Side-chain swaps in an antibody Fv against peptidyl-prolyl cis-trans isomerase C

A loop phenylalanine is the most distinctive residue of this site on peptidyl-prolyl cis-trans isomerase C, lying beside a patch of histidine, methionine and leucine side chains. The structures and binding effects described here were computed rather than measured, and experiments might disagree.

Target sequence: MSTIAASHILVEQKFEAEDLLKKLGEGESFADLAKKFSKCPSGQNGGQLGEFGKGQMVLPFEQAAFGLDVDQVSEPVQTQFGYHLILRTK

Starting Fv: VH: QITLKESGPTLVKPTQTLTLTCTFSGFSLGYSDVSVSWIRQPPGKALEWLASIYATGNKANNPSLKSRLTVTKDTSKNQVVLTMTNMDPVDTATYYCARTPDKPFDPLYFGVWGQGTLVTVSS VL: DIQMTQSPSSLSTSVGDRVTITCRASQGISSYLAWYQQKPGKAPKLLIYAASSLQSGVASRFSGSGSGTDFTFTISSLQPEDVATYFCQQTDDTSSTFGQGTKLEIK

Computed backbone of the complex, before any changes:
Amino acid sequence: MSTIAASHILVEQKFEAEDLLKKLGEGESFADLAKKFSKCPSGQNGGQLGEFGKGQMVLPFEQAAFGLDVDQVSEPVQTQFGYHLILRTK
Amino acid sequence: QITLKESGPTLVKPTQTLTLTCTFSGFSLGYSDVSVSWIRQPPGKALEWLASIYATGNKANNPSLKSRLTVTKDTSKNQVVLTMTNMDPVDTATYYCARTPDKPFDPLYFGVWGQGTLVTVSS
Amino acid sequence: DIQMTQSPSSLSTSVGDRVTITCRASQGISSYLAWYQQKPGKAPKLLIYAASSLQSGVASRFSGSGSGTDFTFTISSLQPEDVATYFCQQTDDTSSTFGQGTKLEIK
Repeated sequence: MSTIAASHILVEQKFEAEDLLKKLGEGESFADLAKKFSKCPSGQNGGQLGEFGKGQMVLPFEQAAFGLDVDQVSEPVQTQFGYHLILRTK
Repeated sequence: QITLKESGPTLVKPTQTLTLTCTFSGFSLGYSDVSVSWIRQPPGKALEWLASIYATGNKANNPSLKSRLTVTKDTSKNQVVLTMTNMDPVDTATYYCARTPDKPFDPLYFGVWGQGTLVTVSS
Repeated sequence: DIQMTQSPSSLSTSVGDRVTITCRASQGISSYLAWYQQKPGKAPKLLIYAASSLQSGVASRFSGSGSGTDFTFTISSLQPEDVATYFCQQTDDTSSTFGQGTKLEIK
């Protein structure tokens, strides 16, 4: 079974995710932005989610995460929880 | 060791409101990405999902129960509470709380269950 | 509303036999399906999630396969302790439904 690892930031509105993408492009740390802005408890740990395989995350998140190259950050991904930025780390 | 324990009344009268509490040991609701759910099982019948509350505070209820259900989370007490209004004898069942496995944002796979509590609804 | 149809409703077989239980979803659910074992008076126990992934601590004689609408649960060699009722469960990001169950007995 193939696995990947990722970090994420969850925000309520799409424009918030877009603003964070801009800050990432300006060189701000993904982990620091997760600590400041993520609405998930995982934000306190830089947004780290650990390793996961197919069927282990909600589908929109899974599809986006498995479509990333290592070190790539996704466009905003909508789930029932809001909007995610996903950084693939492995 | 992670444990979940349901508590509340075992006998209620028709029309009364049922309140059940799930208390967690071995992990913290405030620092985990897990979802917590309530599931019931009438004697000899299939499991029925009732309601869930996610780490984000988002909620989902079984639409067939028409807003009879409220689920809330108190991270300071490490508890989740189910309230179910207008109880009827057909609601007699064993009520379970459960959580998702250790992976964040799991679909609702119920990896750890409480022992369950039988609630009888009778005049 | 997604309905899960399990087959058979009951099954009686011998220790060492291969057991197969099926579950059909009323619409496509990708691989978002789990299998549970429940012994009398006990809470359900998760065996298989994501259609085919074995839960930690579960014996390797249990397996699952399928995707879309048709799913299969297998016990490769039935043991006495496997006497139980088995349920499938579909899940999506907003709801969950269980099959009616299959009662497994030993002859």

Numbering runs sequentially along each chain. Antibody residues carry VH or VL, and unprefixed residues belong to the target. Each variant was built on the template, meaning the best design at that point, and compared with it.

Variant 1. VL D93S, in CDR-L3, replaced an aspartate that rested against V58 and made a backbone hydrogen bond with Q80. The variant was predicted to bind about as well as the template, which stayed in place. Serine kept the hydrogen bond and lost the V58 contact, suggesting that the aspartate side chain added little.

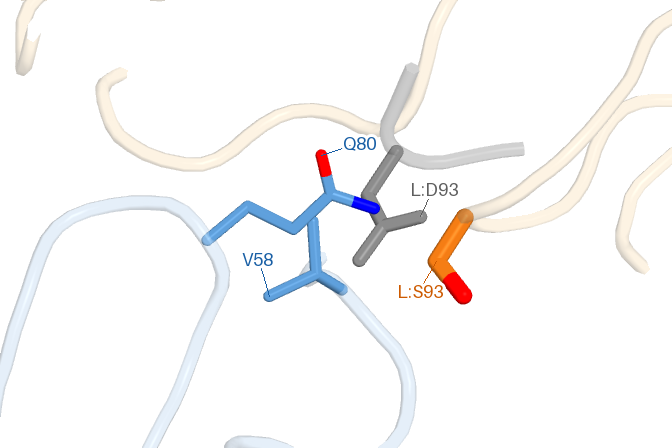
VL D93S is shown near V58 and Q80, with the old side chain gray, the new one orange and target residues blue. Throughout, dashed lines are the polar contacts of just the one model drawn; only those that persist from model to model count as bonds in the text.

Variant 2. VL Y49H changed a framework tyrosine that lay against Q56 and hydrogen-bonded to it. With histidine, the modelled Fv held the target far less firmly, and the swap was dropped. No reliable pose emerged, but the shorter side chain may have been unable to supply both the packing and the hydrogen bond.

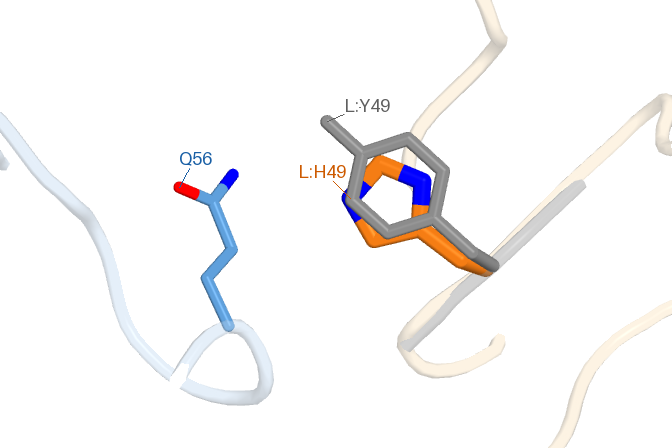
VL Y49H is shown beside Q56, with the variant overlaid on the template's pose.

Variant 3. VH F105L, in CDR-H3, replaced a phenylalanine that sat among H8, C40, F81 and H84, its backbone hydrogen-bonded to that of V58. Predicted binding improved, and this became the template. Leucine kept the backbone bond and gave up C40 for M57 and F61, so a branched aliphatic group probably fitted this pocket better than a flat ring. The gain came although VH D33 lost its hydrogen bond to the S42 backbone, VH A55 its contact with P41, and VH N58 its contact with F81.

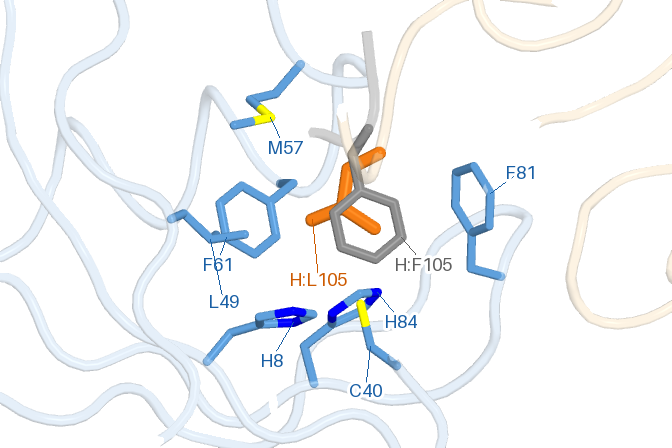
VH F105L is shown among H8, C40, L49, M57, F61, F81 and H84.

Variant 4. VH Y54N, in CDR-H2, put a small amide where a tyrosine had leaned on Q80 and F81. The prediction classed it as strongly affinity-reducing, and tyrosine stayed. The complex could not be modelled with confidence, though the loss of a broad aromatic face against F81 was a plausible cause.

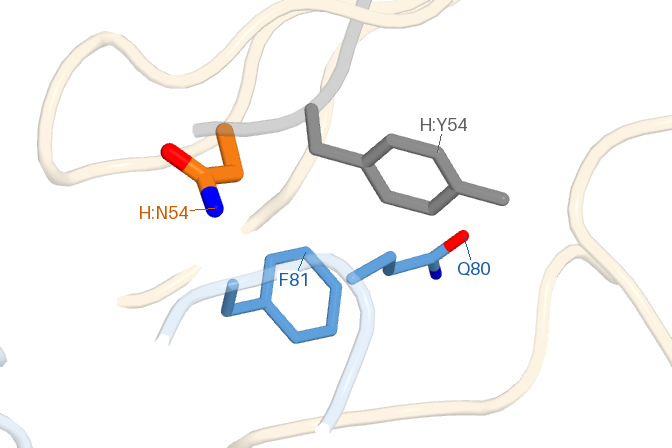
VH Y54N is shown with Q80 and F81.

Variant 5. VH A55F enlarged the next CDR-H2 residue, an alanine that only grazed F81. The computed verdict on binding was highly favorable, and the variant became the template. The new ring reached L10, C40, P41 and F81, presumably burying a nonpolar surface that a methyl group was too small to cover.

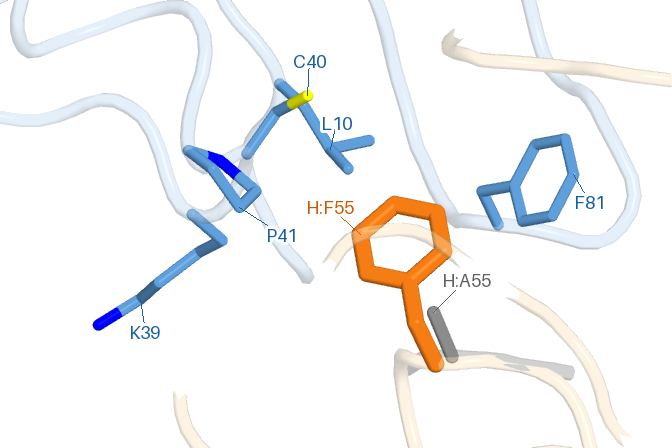
VH A55F is shown with L10, K39, C40, P41 and F81.

Variant 6. VH L105F put phenylalanine back in place of the leucine touching H8, M57, F61, F81 and H84. After this swap the Fv was expected to bind less tightly, so leucine was retained. The ring kept the V58 backbone bond but traded M57 and F61 for C40 and L49, while VL D93 lost contact with P60. The preference for leucine thus held with either alanine or phenylalanine at VH 55, which pointed to the fit of the pocket itself.

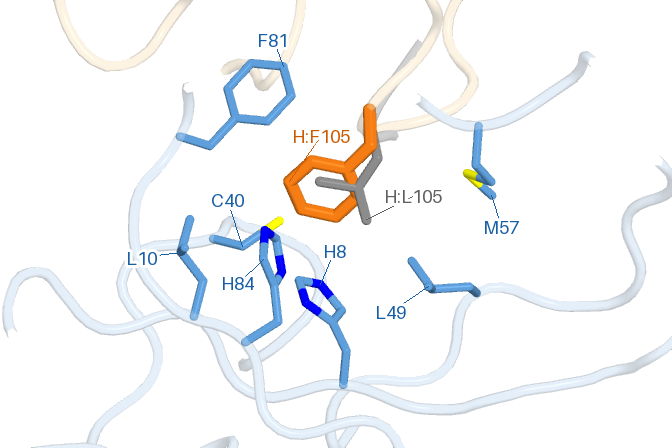
VH L105F is shown among H8, L10, C40, L49, M57, F81 and H84.

Variant 7. VH F55L exchanged the ring spanning L10, C40, P41 and F81 for a smaller hydrophobic group. The variant was predicted to bind less tightly than the template and was set aside. Leucine reached only F81, and a new hydrogen bond from VH T56 to the F81 backbone did not make up the difference. This position apparently needed reach as well as hydrophobicity.

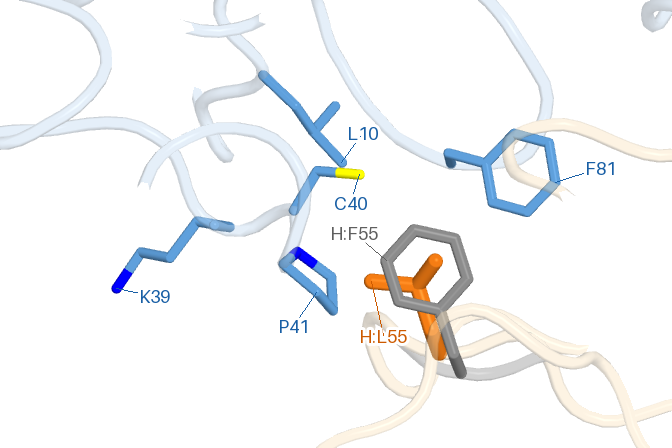
VH F55L is shown with L10, K39, C40, P41 and F81.

Variant 8. VH Y54E replaced the tyrosine lying against Q80 and F81 with an acid. With glutamate, the Fv held the target far less firmly in the calculation, and the template stood. There was no trustworthy pose to inspect. Since neutral asparagine had also fared badly, the missing ring was a simpler explanation than the added charge alone.

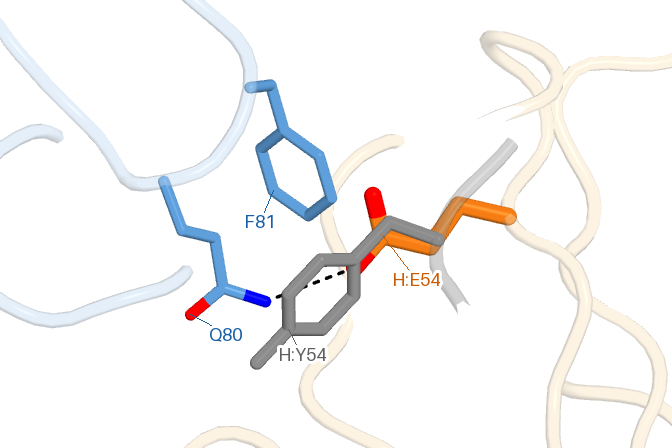
VH Y54E is shown with Q80 and F81.

Variant 9. VH T56D altered a CDR-H2 threonine that touched F81. Predicted binding worsened sharply, and threonine was kept. The variant's placement was uncertain, so its contacts could not be read. Aspartate lacks threonine's methyl group, and a carboxylate may have been costly to desolvate beside an aromatic ring.

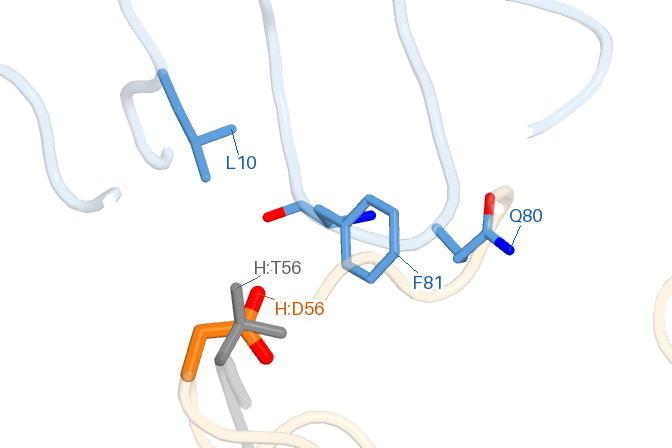
VH T56D is shown near L10, Q80 and F81, with the variant overlaid on the template's pose.

Variant 10. VH P107W put tryptophan in place of a CDR-H3 proline nestled against Q56 and M57. It was computed to be strongly affinity-reducing and went no further. The indole contacted V58 and F81 instead. The backbone bond between VH L105 and V58 disappeared, as did the hydrogen bond from VL S53 to Q56 and the contact of VL D93 with P60. The bulky ring probably pushed the loop out of register.

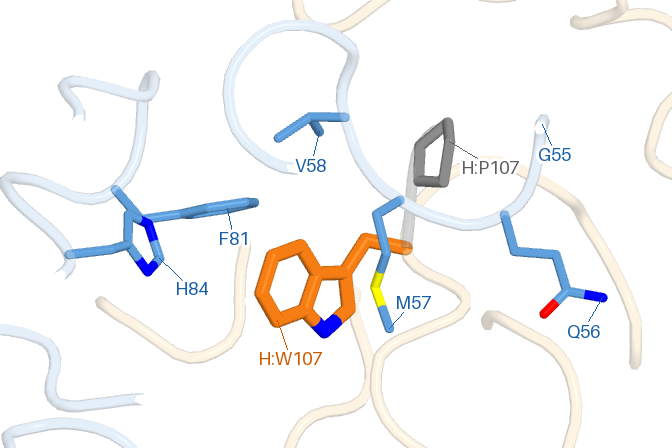
VH P107W is shown with G55, Q56, M57, V58, F81 and H84.

Variant 11. VH D106S changed a CDR-H3 aspartate that merely brushed Q56, V58 and F81. The predicted verdict on binding was very favorable, and this became the template. Serine touched those residues just as lightly, so its own contacts did not explain the gain. Elsewhere, VH P104 now met M57 and VL A50 met Q56. Removing a charge at the interface may have eased desolvation or let the loop settle closer.

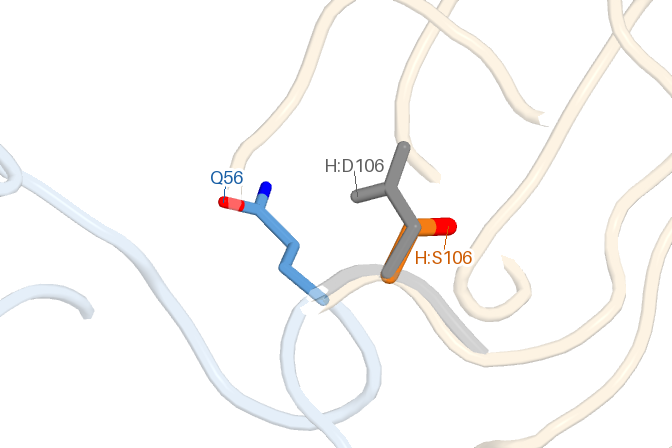
VH D106S is shown beside Q56.

Variant 12. VH P107M gave a flexible side chain to the position where proline now contacted Q56, M57 and V58. Following the swap, the Fv was expected to bind far less tightly, and proline remained. Methionine touched M57 and V58 and formed a main-chain hydrogen bond with Q56. However, VL Y32 lost its bond to the L59 backbone, and Q56 lost its packing with VL A50 and its bond to VL S53. Taken with the tryptophan result, this suggested that compact, rigid proline helped keep the neighboring VL contacts seated.

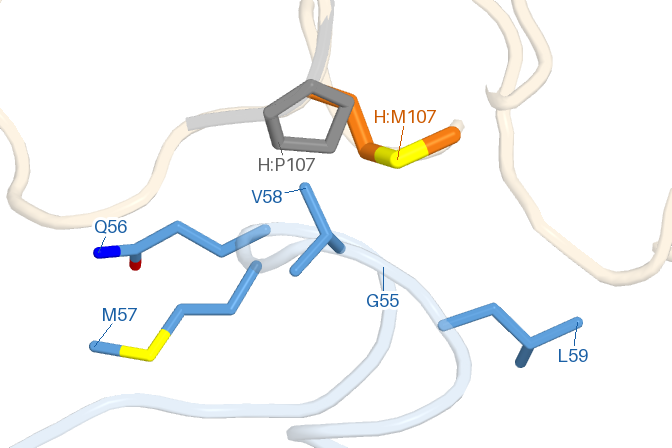
VH P107M is shown with G55, Q56, M57, V58 and L59.

Variant 13. VH L105Y placed a phenol where leucine met H8, M57, F61, F81 and H84. The variant was predicted to bind much less tightly than the template and was discarded. Tyrosine kept the V58 backbone bond, hydrogen-bonded to H8 and added L10 and C40, while VH K103 gained a bond to the E51 backbone. Yet both VH 105 and VH P104 lost M57. Phenylalanine had missed M57 too, so ring shape was a likely problem, perhaps compounded by burying a hydroxyl.

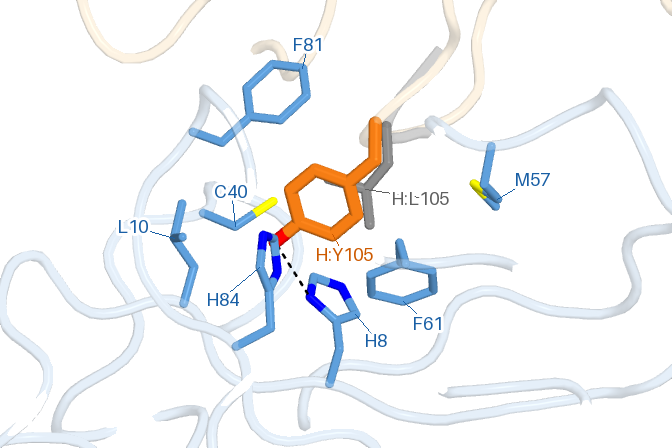
VH L105Y is shown among H8, L10, C40, M57, F61, F81 and H84.

Variant 14. VH N58H replaced a CDR-H2 asparagine that hydrogen-bonded to the Q80 backbone. With histidine, the modelled Fv held the target about as firmly, and the template was unchanged. Histidine made the same bond, so either donor seemed adequate.

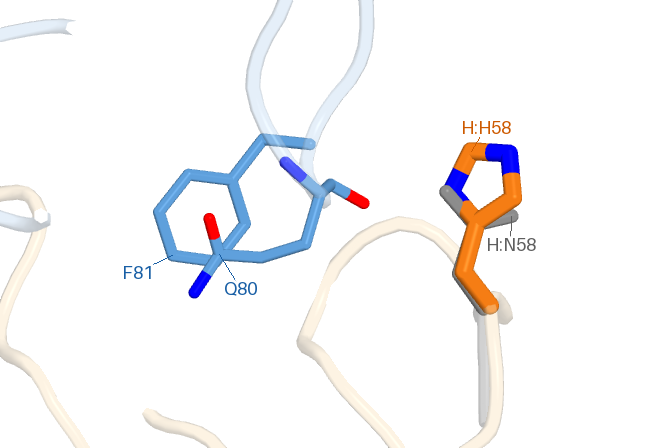
VH N58H is shown with Q80 and F81.

Variant 15. VL S30I, in CDR-L1, replaced a serine that scarcely reached E62. Predicted binding held roughly steady, and serine was kept. Isoleucine gained a contact with L59, possibly too peripheral to matter.

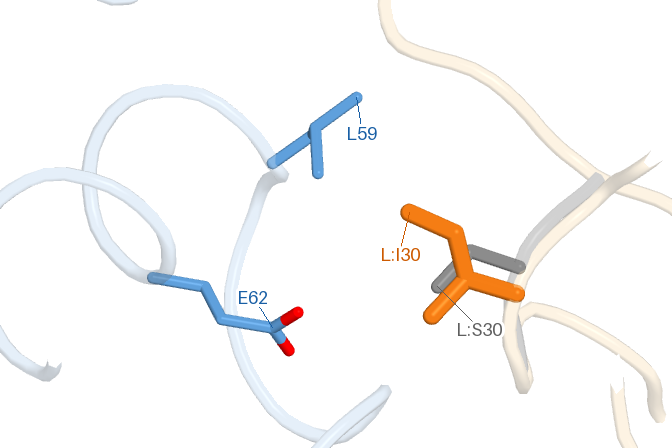
VL S30I is shown with L59 and E62.

The best design overall was variant 11, which carried VH A55F, F105L and D106S. It had a confidently modelled interface and was predicted to bind far better than the starting Fv.

Final Fv: VH: QITLKESGPTLVKPTQTLTLTCTFSGFSLGYSDVSVSWIRQPPGKALEWLASIYFTGNKANNPSLKSRLTVTKDTSKNQVVLTMTNMDPVDTATYYCARTPDKPLSPLYFGVWGQGTLVTVSS VL: DIQMTQSPSSLSTSVGDRVTITCRASQGISSYLAWYQQKPGKAPKLLIYAASSLQSGVASRFSGSGSGTDFTFTISSLQPEDVATYFCQQTDDTSSTFGQGTKLEIK

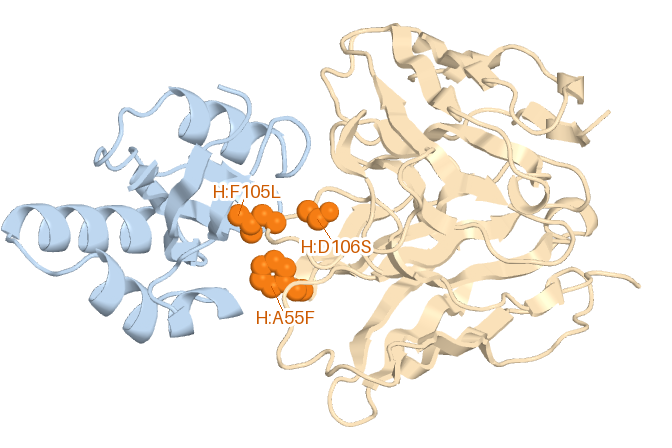
The whole final complex is shown with the target pale blue, the Fv pale orange and the side chains that differ from the start as orange spheres.

Against this target, the predictions favored hydrophobic side chains matched in shape to each part of the site. The pocket formed by H8, M57, F61, F81 and H84 preferred leucine at VH 105, with its backbone bonded to V58, whereas the surface across L10, C40, P41 and F81 preferred phenylalanine at VH 55. Around F81, the favored residues were tyrosine at VH 54 and threonine at VH 56. Along the loop from G55 to V58, they were small, neutral serine at VH 106, proline at VH 107 and the framework tyrosine at VL 49. VH 58, VL 30 and VL 93 tolerated the swaps tried. The predictions argued against aromatic rings at VH 105, larger side chains at VH 107, smaller ones at VH 54, VH 55 or VL 49, and acids at VH 54, 56 or 106.